Changing a nanobody against a sperm-associated antigen 7 homolog

Our target was the sperm-associated antigen 7 homolog from Eumalacostraca: MDLLDSIMSKMAKPPSIDDKQKKLMREQQKVLDEARSKEREELSKFRRQMEQRVHSFILDDRLEKLRLEPMEQVARSVVRDVADVAGLTTYTFGVEGEDRYVMLFKKDYPLDERELHAYRNGLEWDPAQAQRLTAQLAEAQR

The starting nanobody, numbered sequentially along its chain, was: QVQLQESGGGLVQPGGSLRLSCAASGTIFNLIIAGWYRQAPGKERELVASIFNGSVTYYAESVEGRFTISRDNVKNTLYLQMNSLKPEDTAMYYCRDFPNNSWGQGTQVTVSS

Co-folded model of the target and the binder:
Amino acid sequence: MDLLDSIMSKMAKPPSIDDKQKKLMREQQKVLDEARSKEREELSKFRRQMEQRVHSFILDDRLEKLRLEPMEQVARSVVRDVADVAGLTTYTFGVEGEDRYVMLFKKDYPLDERELHAYRNGLEWDPAQAQRLTAQLAEAQR
Amino acid sequence: QVQLQESGGGLVQPGGSLRLSCAASGTIFNLIIAGWYRQAPGKERELVASIFNGSVTYYAESVEGRFTISRDNVKNTLYLQMNSLKPEDTAMYYCRDFPNNSWGQGTQVTVSS
Repeated sequence: MDLLDSIMSKMAKPPSIDDKQKKLMREQQKVLDEARSKEREELSKFRRQMEQRVHSFILDDRLEKLRLEPMEQVARSVVRDVADVAGLTTYTFGVEGEDRYVMLFKKDYPLDERELHAYRNGLEWDPAQAQRLTAQLAEAQR
Repeated sequence: QVQLQESGGGLVQPGGSLRLSCAASGTIFNLIIAGWYRQAPGKERELVASIFNGSVTYYAESVEGRFTISRDNVKNTLYLQMNSLKPEDTAMYYCRDFPNNSWGQGTQVTVSS
């Protein structure tokens, strides 16, 4: 066996650029798959927590509405799905990327446009104050 | 017109058992988010047990360990298994579907010697 054959035999097995690219692509796919799996686990946990909150809200007959904390779009989508299963009405208020939140209402709550208008403008709803303002406007226009 | 129908009530001795059933007429109610209430004479209606999306979510302290709420997915029927019954369990028992806020007519449970 001569030296050239020995060298050629070893050189015939070095890793190629294509083999390194394939290995890198498999590692990248594995990282992506792990990230997707972790995201699904976190969303499932959040959904279960939200179901508990919605259930408590439903069981308390004295409550008519529930304002939830600001959330990102994916979390708000989970909230809307949970609320739909529970027969609740949902509205979204606030500004995307800042304080956008979902508010839940029981099915039979008599929601009117004055209340919605208040929430859309970042105000609290006070039916007694709304009645006073209506009366003040009517008096001023006499 | 009856939308939810309770059955399985009756007269039973202390320590006895009864199984209540709640079935819906038609397809409007699925009883996935539902519960059992009871009302004794002279008292306010109280929640006894509830289920949400296939999971038990509540038992009143006075019935925990003795009562079991369950649902049959095939029959679309809500159950309340009542064991070790006591005279204080005497009441009219009602089924409630939470999303539609709908009640049955009730079934009487009387625990007396």

No experimental measurements were used, so every structure and binding effect here is a computational prediction.

When Arg96His + Asn100Lys was introduced into the starting design, predicted binding declined sharply. In the binder's CDR3, Arg96 had formed a salt bridge with target Asp61, and Asn100 a hydrogen bond to target Lys107. The variant could not be placed with confidence. Histidine is shorter than arginine and mostly uncharged, and the new lysine would face another positive charge, so either could have been responsible.

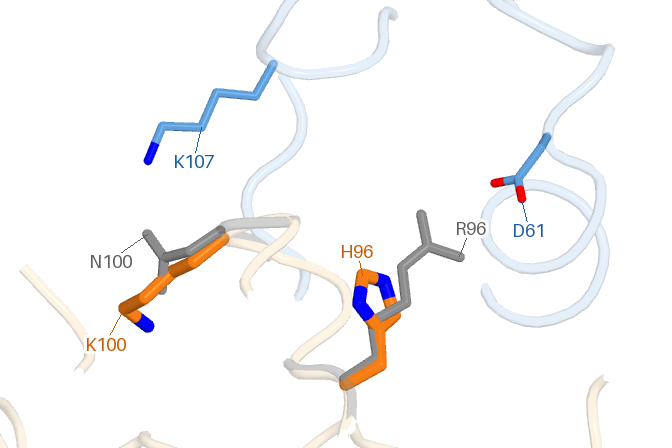
Arg96His + Asn100Lys is laid onto the earlier pose by target Asp61 and Lys107, with old side chains gray, new ones orange and target residues blue. Dashes in these pictures mark polar contacts in a single prediction; a bond that most other predictions lack is treated as absent in the text.

With Ser50Phe + Thr57Val + Phe98Thr, affinity was expected to fall far below that of the current lead, still our starting design. Ser50 and Thr57 in CDR2 had both hydrogen-bonded to target His55, while Phe98 rested against target Ile58 and Leu59. No reliable pose emerged, perhaps because two hydroxyls and a large hydrophobic ring disappeared at once.

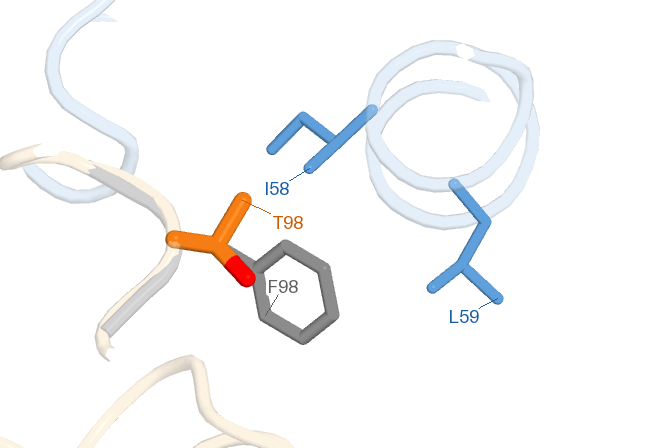
Phe98Thr is laid onto the earlier pose beside target Ile58 and Leu59.

The predicted effect of Ile33Thr, judged against the current lead, was an improvement. This CDR1 residue left target Val85 and Ala86 and met target Ile58 instead. Binder Asn53 gained contact with target Val85, and binder Tyr58 with target Leu59. Pro99 traded target Ala86 for Gly87, and Thr57 let go of target His55. The smaller side chain may have let the surrounding loops settle more comfortably. Thr33 was carried forward.

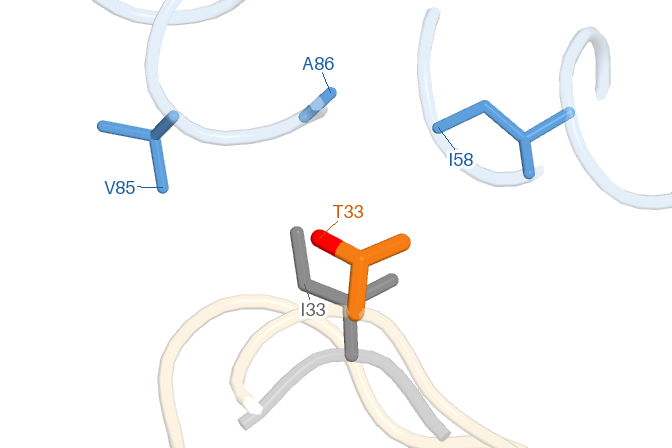
Ile33Thr is shown with target Ile58, Val85 and Ala86.

For Phe52Val + Asn53Val + Tyr58Lys, the computed call was much weaker binding. The ring of Phe52 in CDR2 had spanned target Glu51, His55, Val82, Val85 and Ala86, whereas valine reached only His55. Binder position 53 still touched target Val85, and Lys58 lay against target His55 rather than Leu59. Lost hydrophobic packing was a plausible cause, though no single mutation could be blamed.

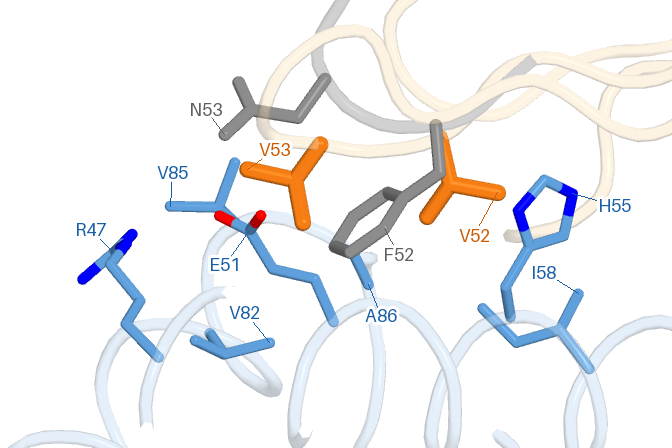
Phe52Val + Asn53Val is shown with target residues including Glu51, His55, Val82, Val85 and Ala86.

After Ile32Asn + Asn53Gly + Phe98Tyr, the binder was predicted to hold far more loosely. Ile32 in CDR1 had only grazed target Val85, and asparagine found no lasting partner. Gly53 lost most of its predecessor's contact with the same valine. Tyr98 still covered target Ile58 and Leu59, so these modest changes did not fully explain so large a drop.

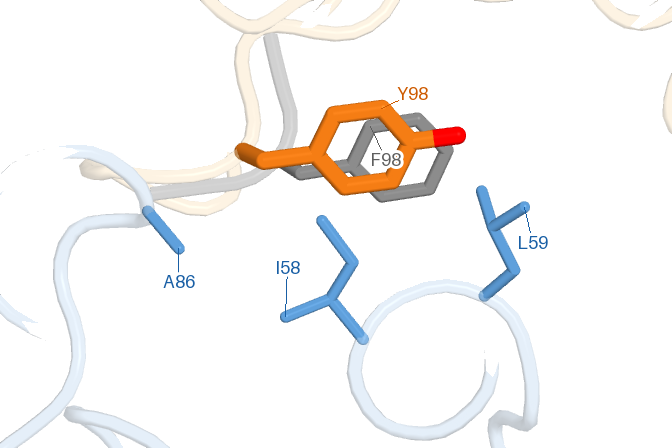
Phe98Tyr is shown with target Ile58, Leu59 and Ala86.

When Ile32Ser + Phe52Gln went into the current lead, modelled binding declined steeply, and the pose became uncertain. Ile32 had little contact with target Val85 to lose. The likelier culprit was Gln52, which offered a flexible polar side chain to the largely greasy patch around target Val82, Val85 and Ala86.

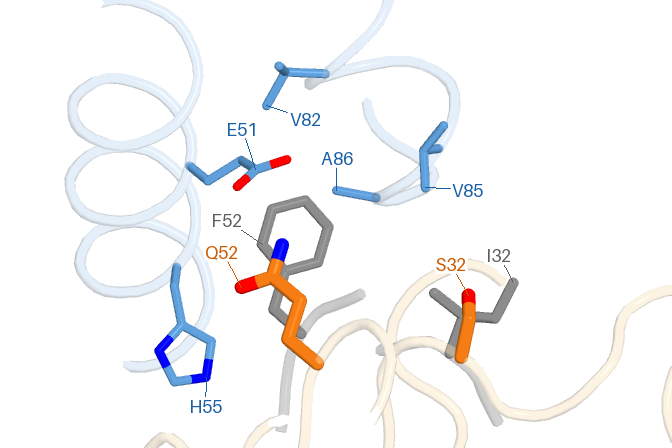
Ile32Ser + Phe52Gln is shown with target Glu51, His55, Val82, Val85 and Ala86.

With Thr33Ala + Val56Ser + Tyr58Ile, affinity was expected to increase. In CDR2, Val56 had simply leaned on target Gln52 and His55, but serine hydrogen-bonded to His55, including through the backbone. The binder's new Ile58 touched target His55 as well as Leu59, while Ala33 just brushed target Ile58 and Ala86. Binder Ser50 also gained packing against target His55 and Leu59, and Ile32 against target Val85. A closer fit around the histidine may have helped, although the credit belonged to the set. All three mutations were kept.

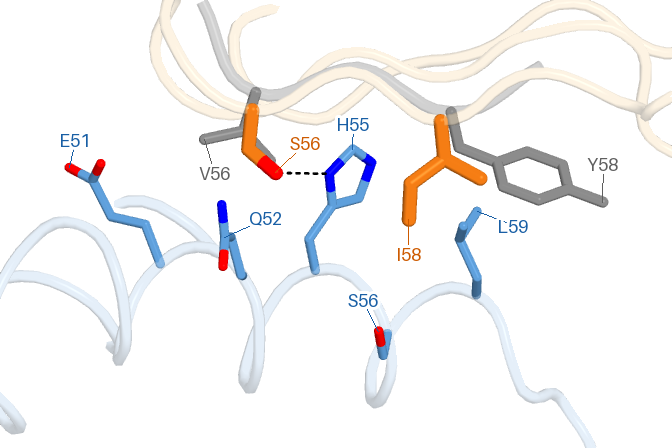
Val56Ser + Tyr58Ile is shown with target residues including Gln52, His55 and Leu59.

The computed effect of Phe52His + Ser56Asn + Phe98Tyr on the new lead was a large reduction in binding, with no dependable pose. Both phenylalanines had covered hydrophobic surface, Phe52 now reaching target Val54 too, and both became more polar rings. Asparagine may also have been too long to reproduce the serine's hydrogen bonds to target His55.

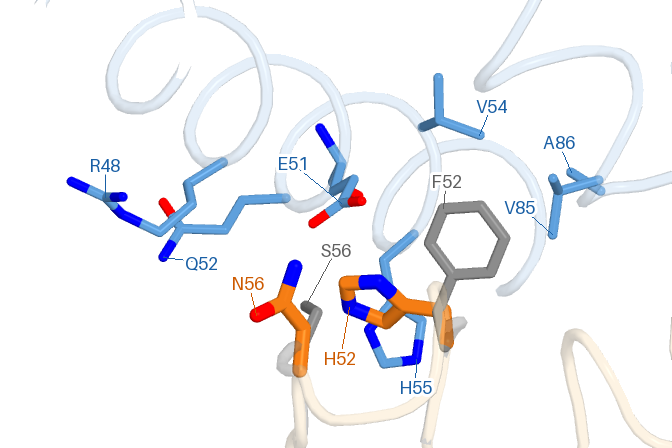
Phe52His + Ser56Asn is laid onto the earlier pose among target residues including Glu51, Val54, His55 and Ala86.

For Ser55Glu + Ile58Phe + Arg96Tyr, the prediction was greatly weakened binding, and the model could not settle on a placement. Ser55 in CDR2 had hydrogen-bonded to target Glu51, which a glutamate would tend to repel. Tyr96 could not form the salt bridge to target Asp61, and Phe58 brought a ring where isoleucine had fitted against target His55 and Leu59.

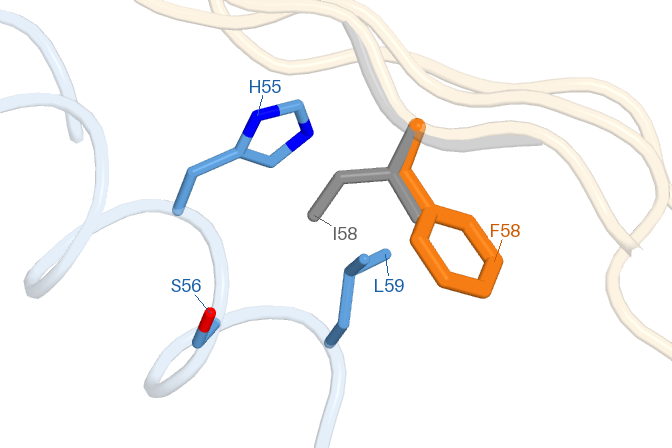
Ile58Phe is laid onto the earlier pose beside target His55, Ser56 and Leu59.

After Phe52Leu + Ser56Arg, the binder was expected to bind much more loosely, and it lacked a convincing pose. Leucine remained hydrophobic but had no broad, flat ring to lay across the target's helices. Arginine, for its part, may have crowded the spot where the small serine had bonded to target His55.

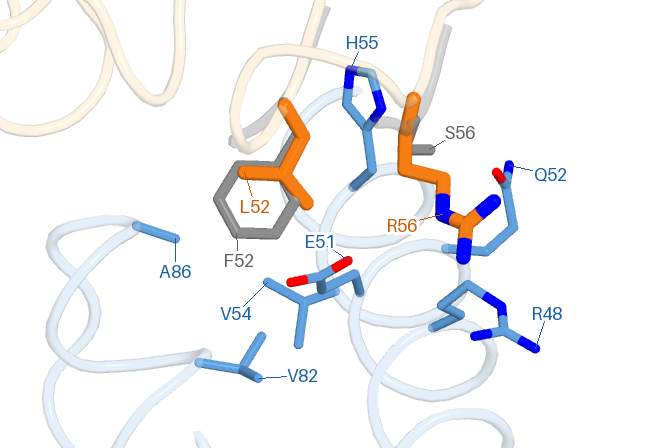
Phe52Leu + Ser56Arg is shown with target residues including Glu51, Val54, His55, Val82 and Ala86.

When Phe98Tyr + Pro99Ile was introduced, predicted binding fell a long way, leaving the pose unresolved. Pro99 had nestled against target Ala86 and Gly87, and its rigid ring may have held CDR3 in shape. Tyrosine added a hydroxyl near target Ile58 and Leu59. Since Tyr98 had retained those contacts in an earlier step, I would not pin the loss on it alone.

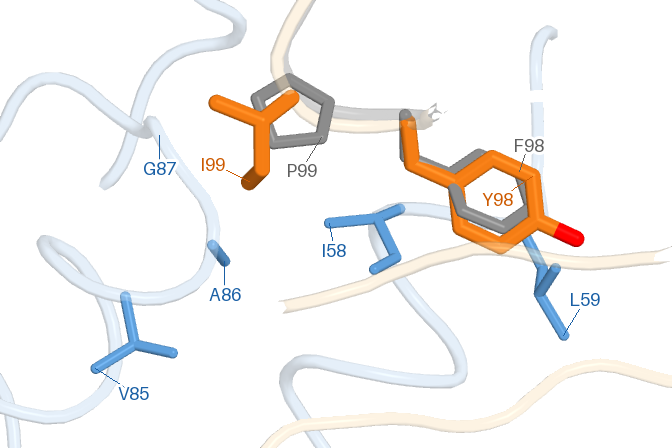
Phe98Tyr + Pro99Ile is laid onto the earlier pose by target Ile58, Leu59, Val85, Ala86 and Gly87.

With Ile32Phe + Phe98Leu, modelled affinity decreased greatly, and the nanobody took a different pose. Binder position 32 left target Val85 for Ala35, Arg36 and Glu39, while position 98 left target Ile58 and Leu59 for Gln28 and Leu32. I read that move as a sign that the original fit had been disrupted, even though both replacements were hydrophobic.

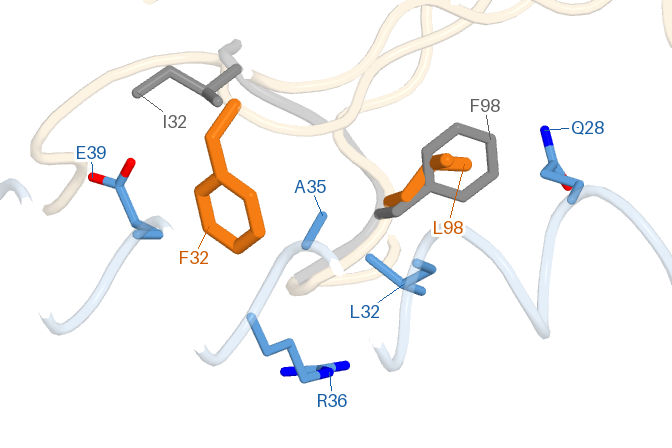
Ile32Phe + Phe98Leu is shown with target Gln28, Leu32, Ala35, Arg36 and Glu39, with the old binder laid onto the new pose.

The predicted effect of Ala33Lys + Phe52Met + Ser56Tyr was a severe reduction in binding, without a trustworthy pose. Lysine put a long, charged side chain where alanine had skimmed target Ile58 and Ala86. Methionine replaced the widely connected Phe52 ring, and tyrosine brought bulk beside target His55. Any of these could have spoiled the fit.

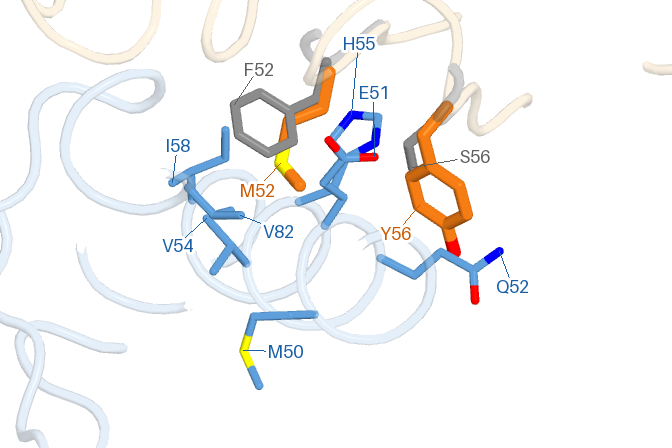
Phe52Met + Ser56Tyr is laid onto the earlier pose among target residues including Glu51, Val54, His55, Ile58 and Val82.

For Ile58Ser + Arg96Trp + Phe98Arg, the computed call was far weaker binding, and no firm placement was found. Binder Ile58 and Phe98 had both packed against target Leu59, and both became polar. Tryptophan removed the charge that paired with target Asp61, and moving an arginine to position 98 evidently did not make up for these losses.

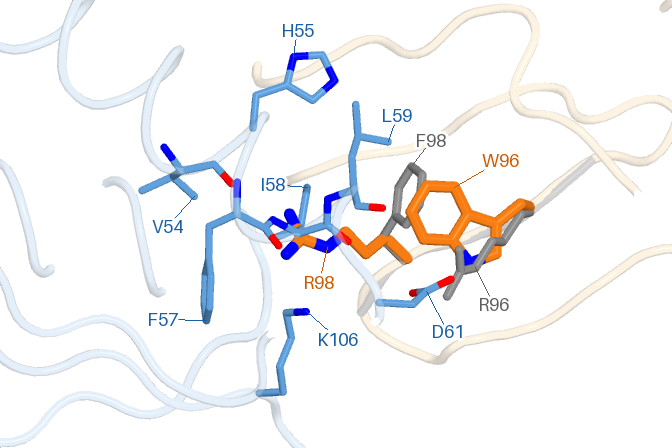
Arg96Trp + Phe98Arg is laid onto the earlier pose by target residues including Ile58, Leu59 and Asp61.

After Ile32Leu + Ser55Thr, the binder was predicted to bind more tightly. Threonine preserved the hydrogen bond to target Glu51 while adding a methyl group, and Leu32 touched target Val85 more lightly than isoleucine had. Binder Phe52 extended its reach to target Ile58, though binder Ser56 lost its backbone bond to target His55. These mixed changes left the reason for the gain unclear. Both mutations entered the current lead.

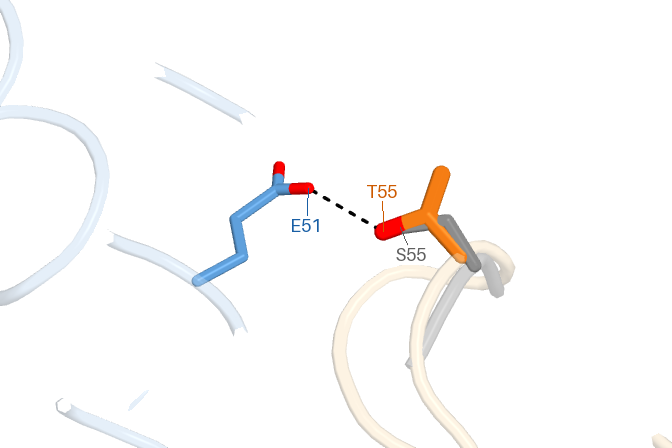
Ser55Thr is shown with target Glu51.

When Arg96Gly was introduced on its own, predicted binding declined sharply. The salt bridge to target Asp61 vanished, glycine made no consistent contact, and the pose shifted. This step isolated the importance of Arg96. Loss of the charge pair was the natural inference, and it also fitted the earlier histidine, tyrosine and tryptophan variants.

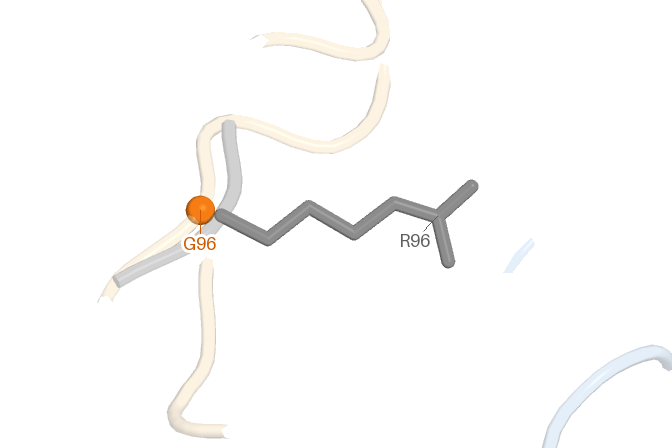
Arg96Gly is shown with the old binder laid onto the new pose and no target residue close enough to draw.

The best design overall therefore carried Ile32Leu + Ile33Ala + Ser55Thr + Val56Ser + Tyr58Ile. It had a confidently modelled interface and was predicted to bind far better than the starting nanobody.

Its sequence was: QVQLQESGGGLVQPGGSLRLSCAASGTIFNLLAAGWYRQAPGKERELVASIFNGTSTIYAESVEGRFTISRDNVKNTLYLQMNSLKPEDTAMYYCRDFPNNSWGQGTQVTVSS

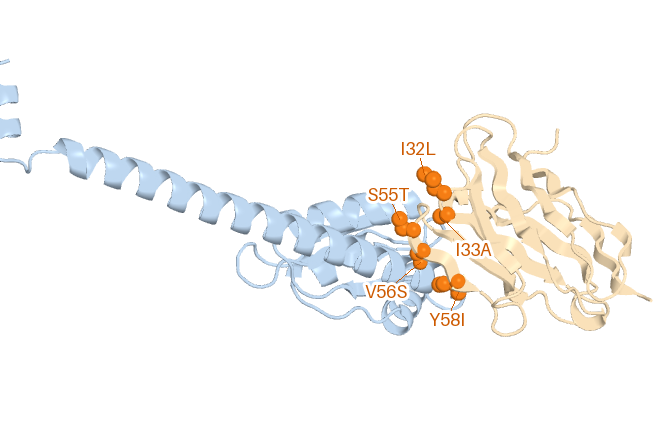
The whole final complex is shown with the target pale blue, the binder pale orange and side chains that differ from the start as orange spheres.

So what did this target want? The predictions favored a hydrophobic core, with binder Phe52 bridging the helices that carry target His55 and Val85, and Phe98 covering target Ile58 and Leu59. Every variant that replaced either ring fared much worse, although each carried other mutations too. Binder Ile58 and framework Leu47 also met target Leu59, and Pro99 sat against target Ala86 and Gly87.

Around that core, the predictions favored precise polar partners, with the clearest evidence for Arg96 opposite target Asp61. The best design also had small hydroxyl side chains, Ser50 and Ser56, at target His55, along with Asn53 and Thr55 at target Glu51 and Asn100 at target Lys107. Binder position 33 did better with something smaller than isoleucine, and position 32 remained aliphatic.

On these predictions, I would avoid removing Arg96 and, more tentatively, swapping either phenylalanine, adding bulk at binder positions 33 and 56, or placing like charges opposite target Glu51 and Lys107.